# Designing an antibody Fv against a Fomitopsidaceae DRBM domain-containing protein

The target is a DRBM domain-containing protein from Fomitopsidaceae, possibly just one domain of it.

Target sequence: MSTNQDNKPISHWRMELNNIVQKNKALGEVKWDKDYSPHGHQGPWTAVVRINGVEYGTGQGSSKDAAREVAAKMAYEEVVRRLRGE

Starting Fv, numbered sequentially along each chain: VH: QVQLQQSGAELMKPGASVKISCKATGYTITDYDMAWVKQRPGHGLEWIGEIDPKSGRTNYNEKFKGKATFTADTSSNTAYMQLSSLTSEDSAVYYCARISDVSDSLAYWGQGTTLTVSS VL: DIQMTQTTSSLSASLGDRVTISCRASQDVDDLLNWYQQKPDGTVKLLIYYGISLQSGVPSRFSGSGSGTDYSLTISNLEQEDIATYFCQQSDDSGSTFGGGTKLEIK

Predicted structure:
């Protein structure tokens, strides 16, 4: 059975970011800042992702994974912009 | 050179408690979540749960709630798992493993700690 | 709960062979699937994450494939050091489940 694009949203931005950076190794290493929530375990959570030490994305969400997806989406889009010549 | 060094083998009686340590070198444990895994012959690998050493937040497999308790000591860069009310079913090899921030996979593993529970 | 099945518990092959180890999930795991190698001495190492991505330092003769519920690990040009047990694993923010393992022996 196909992966069924209708059943799988394009929402695995951490995976997509990893894939594009692996294809473009000159960009450097992906590193995540440790997630932060000023209210303990309950959120909201803040996530920051860096490539070669440079911040590429930040995100907030109700969970760690939600915040990371927002940050990864922002980072992916920034990678695409830079690869196109910005 | 990330390394996770676990405490040595334990021989315990039923009803006792044991605390297994996992000392990290080559990184600061507050930078990554830590998983704990059980391995028995015939039962494969079982995920026990994970801890965020920075906040102390834990997530336990329902099967191990009440059995396992995770803690971390940031000053010694060491994670711990305590197993309570030991039975023969707890006889296994136990691993700690660092969780990748890229993929949530278990990128670095400790050498394992053998626990034998016998009367 | 997601169940991970490796129906082949033991497999024998010759040096230089191409070997494929299968893993089936009870539901779609959306490529959130990892492969591990456990040597006879108990040491464990991550081989593949996200279904197909090769972990740093892992030889290119290892590859992952599959999608949805069906995943495979392929070892090309089998070497003596590949004697090990291989585990698949799904992992998401609610938890993690391992397959039962496939022991690879070289005849």
């Amino acid at each position: 059975m196909s992966t069924n694009q209708d059943n799988k949203p394009i929402s695995h931005w951490r995976m997509e970011l990893n894939n594009i950076v692996q294809k473009n190794k000159a960009l450097g290493e992906v590193k995540w800042d440790k997630d932060y929530s000023p209210h303990g375990h309950q959120g909201p959570w803040t996530a920051v992702v860096r490539i070669n030490g440079v911040e590429y994305g930040t995100g907030q969400g109700s969970s760690k994974d939600a915040a990371r997806e927002v940050a990864a989406k922002m980072a992916y889009e920034e990678v695409v912009r830079r690869l196109r010549g910005e | 050179q990330v390394q996770l060094q676990q405490s040595g083998a334990e021989l315990m009686k039923p009803g006792a408690s044991v605390k297994i340590s996992c000392k990290a070198t080559g990184y600061t444990i507050t930078d990554y979540d830590m998983a704990w895994v059980k391995q028995r012959p015939g039962h494969g690998l079982e995920w026990i749960g994970e801890i965020d050493p920075k906040s102390g937040r834990t997530n336990y497999n329902e099967k191990f709630k009440g059995k396992a308790t995770f803690t971390a000591d940031t000053s010694s860069n060491t994670a711990y798992m305590q197993l309570s009310s030991l039975t023969s079913e707890d006889s296994a090899v136990y691993y700690c493993a660092r969780i990748s921030d890229v993929s949530d996979s278990l990128a670095y593993w400790g050498q394992g700690t053998t626990l034998t529970v016998s009367s | 709960d997601i169940q991970m099945t490796q129906t082949t518990s033991s497999l024998s092959a010759s040096l230089g062979d191409r070997v494929t180890i299968s893993c089936r999930a009870s539901q779609d795991v959306d490529d959130l699937l990892n492969w591990y190698q456990q040597k006879p001495d108990g040491t464990v190492k991550l081989l593949i994450y996200y279904g197909i991505s090769l972990q740093s330092g892992v030889p290119s003769r290892f590859s992952g494939s599959g999608s949805g519920t069906d995943y495979s690990l392929t070892i090309s040009n089998l070497e003596q050091e590949d004697i090990a047990t291989y585990f698949c694993q799904q992992s998401d923010d609610s938890g993690s489940t391992f397959g039962g393992g496939t022991k690879l022996e070289i005849k």

The structures here, and every verdict on whether a swap helps, harms or preserves binding, come from computation rather than measurement.

## CDR-H3 and its surroundings

The starting Fv is our template, and the first design is VH Val102→Asp + VL Leu32→Asn. The valine, in CDR-H3, rests against target Asn18, and the leucine, in CDR-L1, against target His12. The short version: likely no change in binding. The pose shifts, with VH Asp102 lying on target Trp32 and hydrogen-bonding through backbone to target Arg14, while VL Asn32 bonds to target Asp65. VH Asp104 loses its salt bridge to Arg14, so gains and losses may cancel. The template stays.

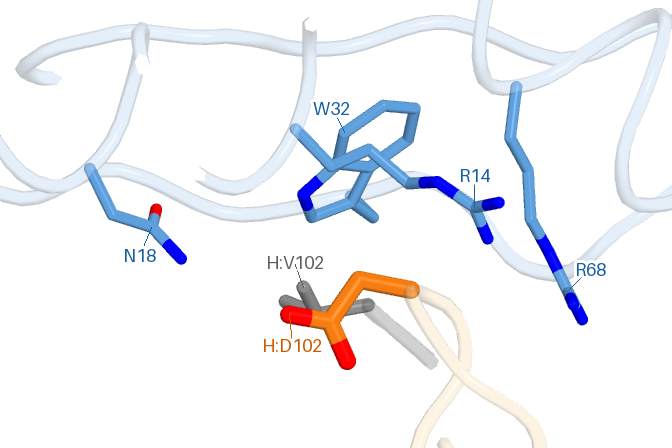
VH Val102→Asp near target Arg14, Asn18, Trp32 and Arg68, with the old binder laid onto the new pose, the old side chain gray, the new one orange and target residues blue. Throughout, dashed lines are the polar contacts of just the one model drawn; a bond that most other predictions lack is treated as absent in the text.

In VH Tyr32→Glu + VH Ser55→Asn, the CDR-H1 tyrosine only grazes target Lys31 and Lys34, and the CDR-H2 serine grazes target His41. Here predicted binding suffers badly. No reliable pose emerges, and such light contacts explain neither the loss nor which swap causes it.

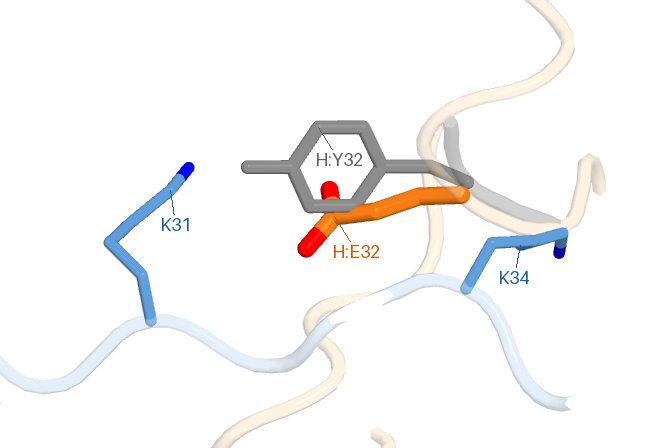
VH Tyr32→Glu near target Lys31 and Lys34, with the variant laid onto the earlier design's pose.

VH Asp104→Glu lengthens a CDR-H3 acid that forms salt bridges with target Arg14 and Arg68, close to the like charge of target Asp65. This binder is predicted to underperform the template. It cannot be placed with confidence, but since the charge is unchanged, I suspect that reach matters among these closely spaced charges.

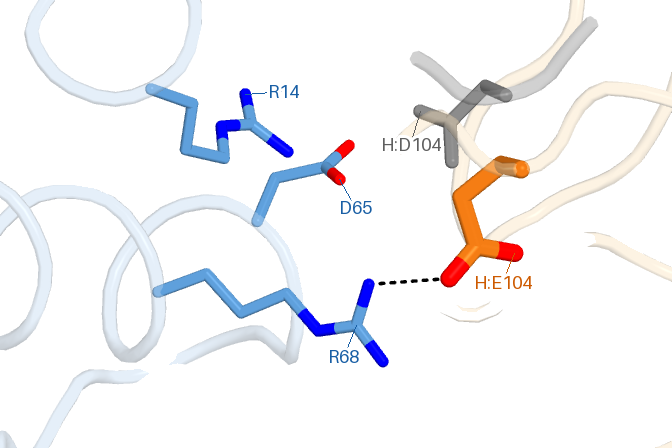
VH Asp104→Glu with target Arg14, Asp65 and Arg68.

VH Asp101→Glu makes the same extension where the aspartate lies against target Trp32, on a strand, and hydrogen-bonds to its backbone. The model gives severely impaired binding. Again the pose is uncertain; an extra methylene may be hard to fit so near the strand.

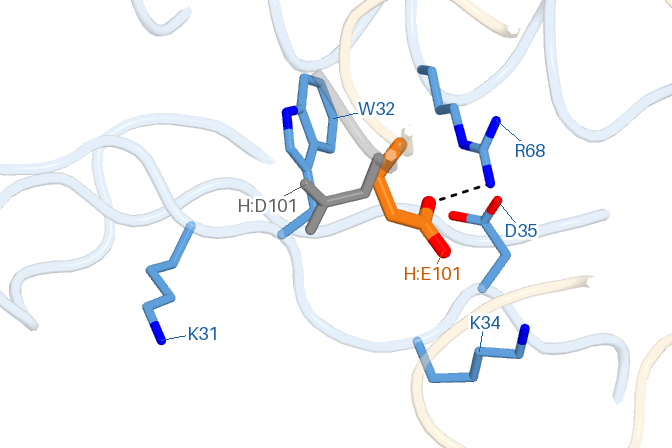
VH Asp101→Glu with target Lys31, Trp32, Lys34, Asp35 and Arg68.

## Around target Lys34 and Lys64

VH Asp33→Glu alters a CDR-H1 acid that bridges to target Lys34, in a loop, and Lys64, in a helix. In short, binding is likely unchanged. The glutamate keeps only the Lys64 bridge, while VH Asp101 gains a backbone hydrogen bond to target Arg14. Either acid seems to serve here, and the template keeps its aspartate.

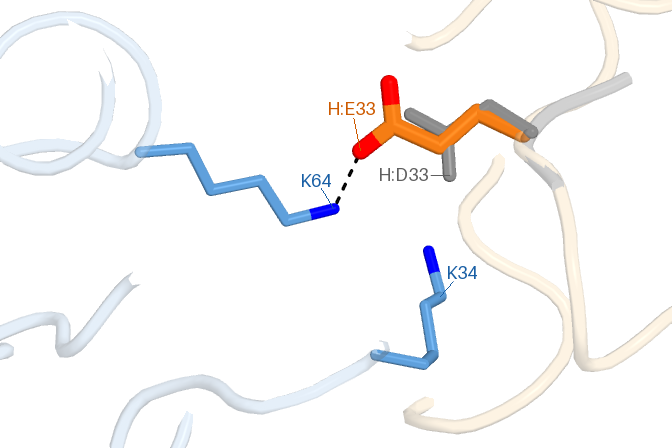
VH Asp33→Glu with target Lys34 and Lys64.

With VH Thr30→Ser + VH Asp52→Val, we change a threonine that brushes target Lys34 and a CDR-H2 aspartate that forms a salt bridge with it. Predicted binding is essentially unaffected. The serine still brushes the lysine, while the valine settles against target Tyr36 and Trp45. VH Asp33 also loses its Lys34 bridge, but VH Glu50 gains one to target Lys64. That and the nonpolar packing plausibly compensate, though neither swap is kept.

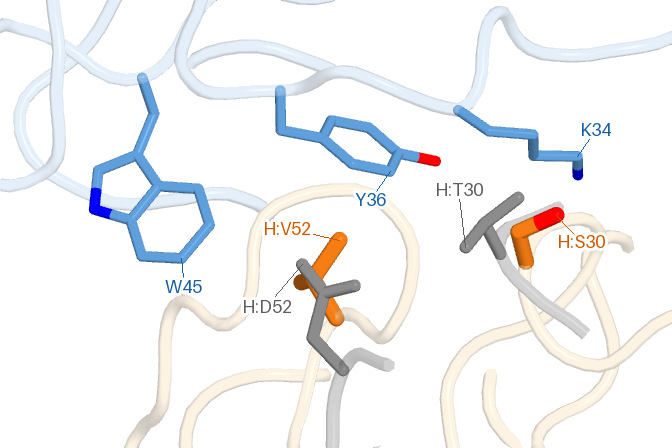
VH Thr30→Ser + VH Asp52→Val with target Lys34, Tyr36 and Trp45.

VH Arg57→Ser + VH Asp101→Glu pairs the longer acid at the target Trp32 contact with removal of a CDR-H2 arginine, which leans on target His41 and Trp45 near the like charge of Lys64. This design is predicted to fall far short of the template. It has no dependable pose, and since the glutamate does similar damage alone, we learn little about the serine.

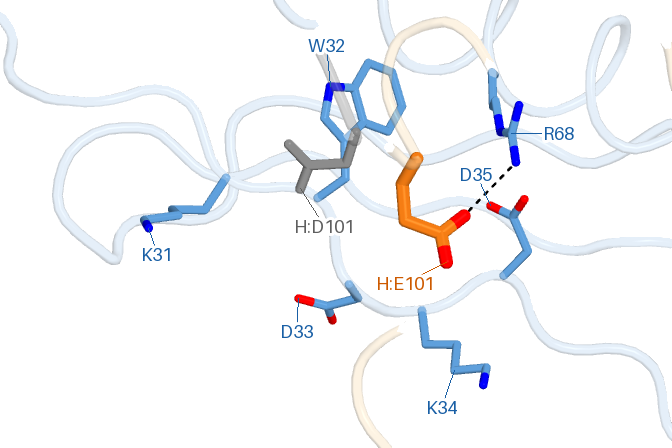
VH Asp101→Glu with target Lys31, Trp32, Asp33, Lys34, Asp35 and Arg68.

## VL against the first helix

In VL Asp30→Gly + VL Tyr50→Ile, the aspartate touches and hydrogen-bonds to target His12, and the CDR-L2 tyrosine covers target Arg14 and Met15. The model returns roughly unaltered binding. The glycine just reaches target Ile10, the isoleucine lies against Arg14, and the pose shifts, giving VH Val102 a backbone hydrogen bond to Arg14. That rearrangement may offset the lost contacts. The template is unchanged.

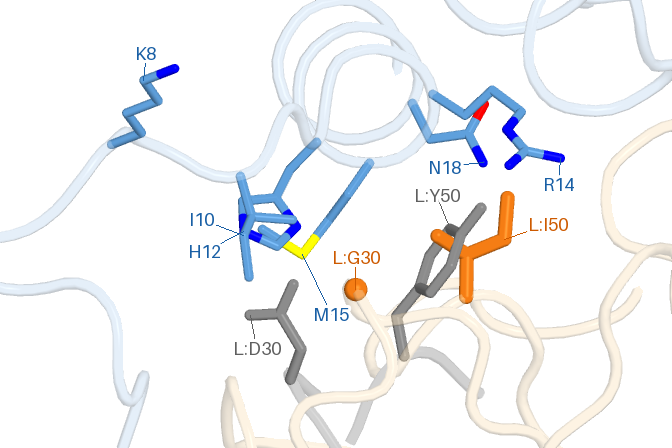
VL Asp30→Gly + VL Tyr50→Ile with target Lys8, Ile10, His12, Arg14, Met15 and Asn18.

VL Tyr50→Gln puts an amide in place of that same ring over target Arg14 and Met15. The short answer is likely much worse binding. No convincing pose is found. Since isoleucine is tolerated, at least in a paired swap, I infer a need for nonpolar bulk against the methionine and the arginine's aliphatic stem.

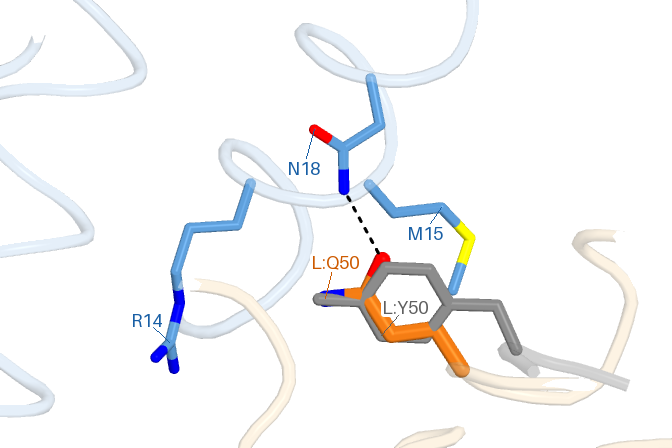
VL Tyr50→Gln with target Arg14, Met15 and Asn18.

VL Asp31→Tyr replaces a CDR-L1 carboxylate that sits against target Met15. On this one, predicted binding improves. The tyrosine spans target His12 and Met15, and VL Asp93 gains a hydrogen bond to the backbone of target Asp65. An aromatic face probably suits the imidazole and thioether better than a charge does. This design becomes the template.

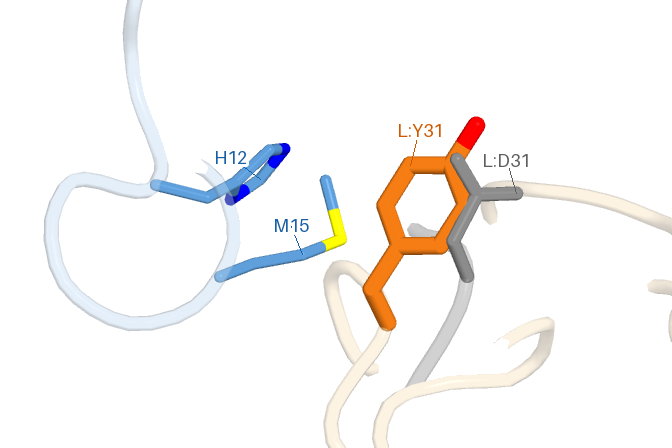
VL Asp31→Tyr with target His12 and Met15.

## The VH loops, from target Trp32 to His41

VH Asp52→Gly + VH Asp101→Glu changes the acid paired with target Lys34 and the one bonded to the backbone of target Trp32. The resulting binder is expected to do worse than the template. The glycine makes no stable contact, and the glutamate lies on Trp32 without the hydrogen bond. This fits the earlier glutamate results, although the missing salt bridge may contribute.

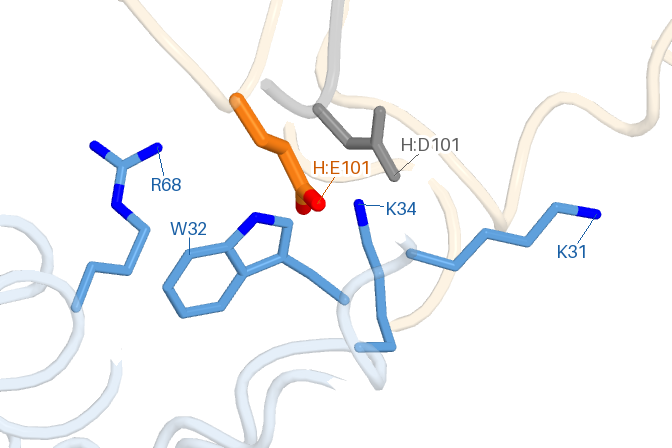
VH Asp101→Glu with target Lys31, Trp32, Lys34 and Arg68.

VH Val102→Gly removes a side chain that now only skims target Asn18, Val30 and Trp32. The model reports greatly improved binding. The glycine backbone hydrogen-bonds to target Arg14, and VH Asp101 gives up its bond to Trp32 while spreading onto target Asp33 and Lys34. Valine and aspartate at VH 102 also bond to Arg14 in earlier designs that bring no gain, so that bond is probably not the whole story. Glycine's small size and backbone freedom may let the loop seat better. We carry it forward in the template.

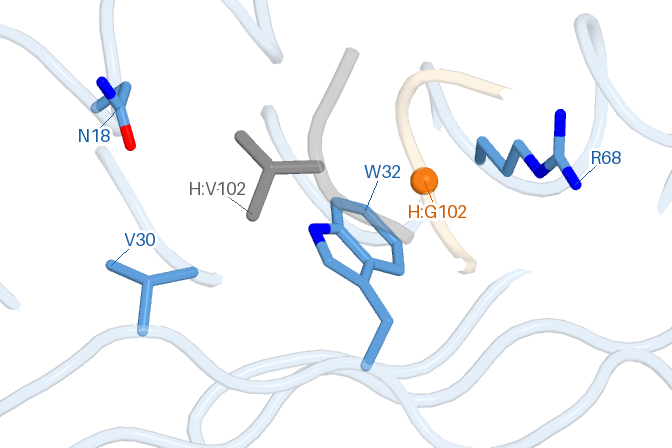
VH Val102→Gly with target Asn18, Val30, Trp32 and Arg68.

In VH Ser55→Asp + VH Arg57→Thr, the serine has no lasting contact, and the arginine rests on target His41 with its charge near target Lys64. In brief, likely better binding. The threonine keeps the His41 contact, and both the new aspartate and VH Asp52 hydrogen-bond to that histidine. Added bonding and relief of charge repulsion are both plausible causes, and we cannot divide the credit. Both swaps join the template.

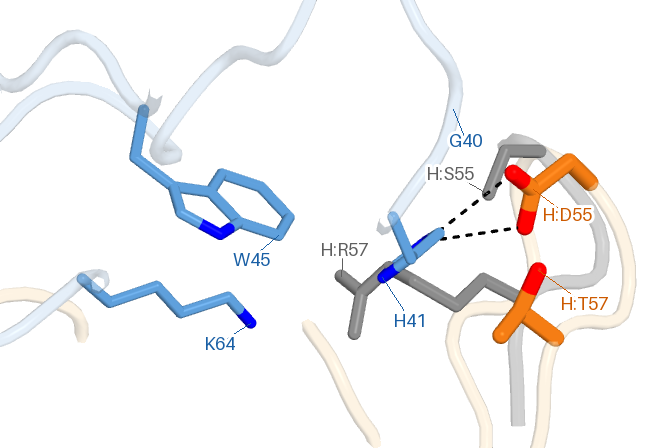
VH Ser55→Asp + VH Arg57→Thr with target Gly40, His41, Trp45 and Lys64.

## Contacts along the target helices

VL Asp93→Ser changes a CDR-L3 residue that lies along target Ser63, Lys64 and Asp65, bonding to Ser63 and the Lys64 backbone despite the nearby acid. As for predicted binding, it holds about level. The serine stays against Lys64 and hydrogen-bonds to Asp65, but VL Asp92 now sits near that target acid, so the repulsion may simply have moved. The template keeps the aspartate.

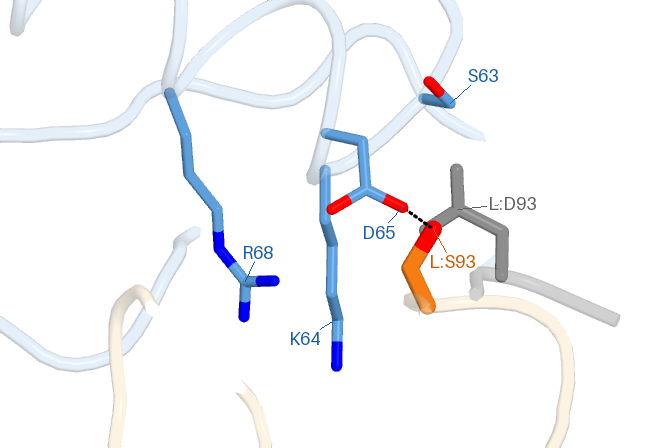
VL Asp93→Ser with target Ser63, Lys64, Asp65 and Arg68.

VH Asp104→Thr + VL Ile52→Ala replaces an acid bridged to target Arg68 and a CDR-L2 isoleucine resting on target Met15. This binder is predicted to trail the template. The threonine scarcely reaches Arg68, and the alanine has no steady contact. Losing either the ion pair or the nonpolar packing could account for the decline.

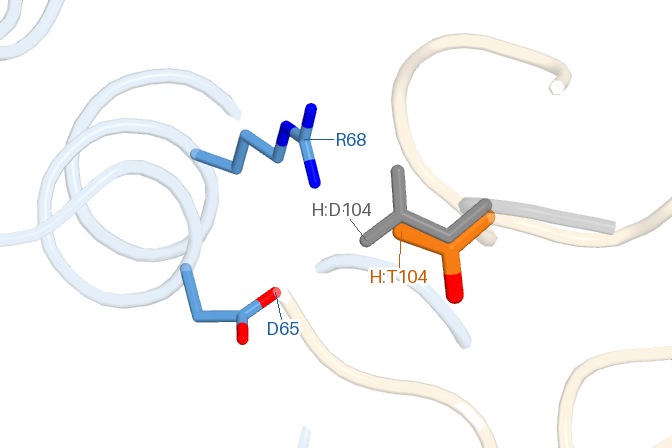
VH Asp104→Thr with target Asp65 and Arg68.

VL Ser53→Glu swaps out a small CDR-L2 hydroxyl that hydrogen-bonds to target Asn18. The computed result is heavily impaired binding. The glutamate only brushes target Met15, Asn18 and Asn19, VL Tyr49 and Tyr50 no longer pack against Asn18, and the distant bond from VH Asp55 to target His41 disappears. A long, charged side chain appears to unsettle the fit against this helix.

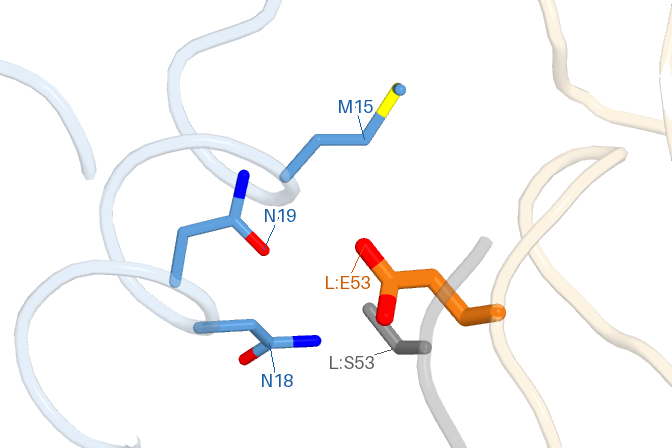
VL Ser53→Glu with target Met15, Asn18 and Asn19.

## CDR-H1 beside target Lys34

VH Asp33→Ile puts a hydrocarbon where the acid pairs with target Lys34 and Lys64. The upshot is likely worse binding. The isoleucine hardly meets either lysine, and VL Asp93 loses its bond to target Ser63. With glutamate tolerated earlier, negative charge looks like the important property here.

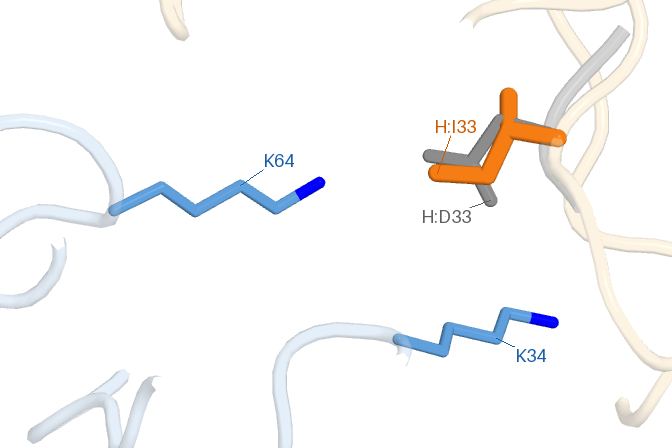
VH Asp33→Ile with target Lys34 and Lys64.

VH Asp31→Gly removes another acid, one that only glances off target Lys34. Here predicted binding is much the same. The glycine makes equally faint contact, suggesting that this aspartate contributes little despite the nearby lysine. The template stands.

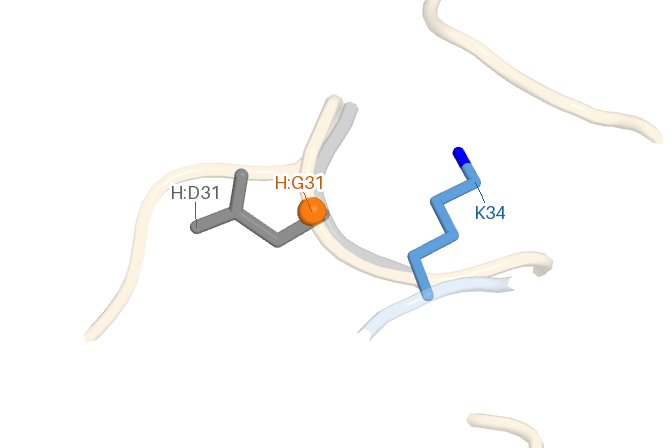
VH Asp31→Gly with target Lys34.

## What the target wants from a binder

The best design carries VL Asp31→Tyr + VH Val102→Gly + VH Ser55→Asp + VH Arg57→Thr. It is predicted to bind far better than the starting Fv, with a confidently modelled interface.

Its sequence: VH: QVQLQQSGAELMKPGASVKISCKATGYTITDYDMAWVKQRPGHGLEWIGEIDPKDGTTNYNEKFKGKATFTADTSSNTAYMQLSSLTSEDSAVYYCARISDGSDSLAYWGQGTTLTVSS VL: DIQMTQTTSSLSASLGDRVTISCRASQDVDYLLNWYQQKPDGTVKLLIYYGISLQSGVPSRFSGSGSGTDYSLTISNLEQEDIATYFCQQSDDSGSTFGGGTKLEIK

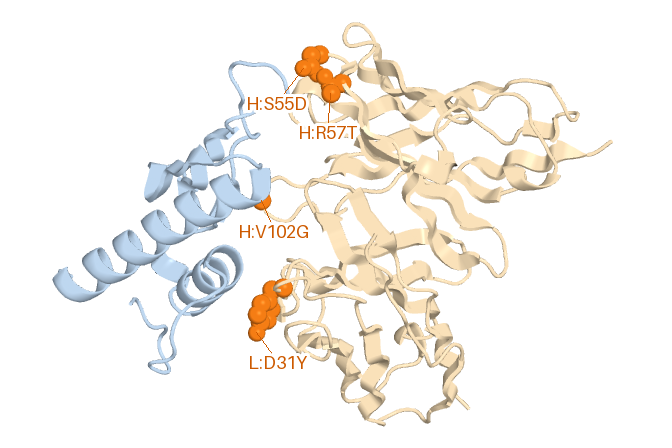
The whole final complex, with the target pale blue, the binder pale orange and the side chains that differ from the start as orange spheres.

Over target His12, Arg14 and Met15, the predictions favor aromatic or nonpolar surface from VL: tyrosine at 31, a ring or other nonpolar bulk at 50, and possibly isoleucine at 52. Target Asn18 is best met by the small hydroxyl of VL Ser53, supported by VL Tyr49.

On the VH side they favor well-placed acids: aspartate or glutamate at 33 for target Lys34 and Lys64, and specifically aspartate at 101 along target Trp32 and at 104 facing target Arg68. Between the last two, glycine at VH 102 gives the largest predicted gain. At target His41, the favored combination is VH Asp55 with Thr57, helped by Asp52. VH 31 and VL 93 look more forgiving.

The swaps to avoid, on these predictions, are glutamate at VH 101, VH 104 or VL 53, glutamine at VL 50, isoleucine at VH 33, and the pairing of VH Glu32 with Asn55. The target offers plenty of positive charge, but an acid seems to help only where its length and position fit.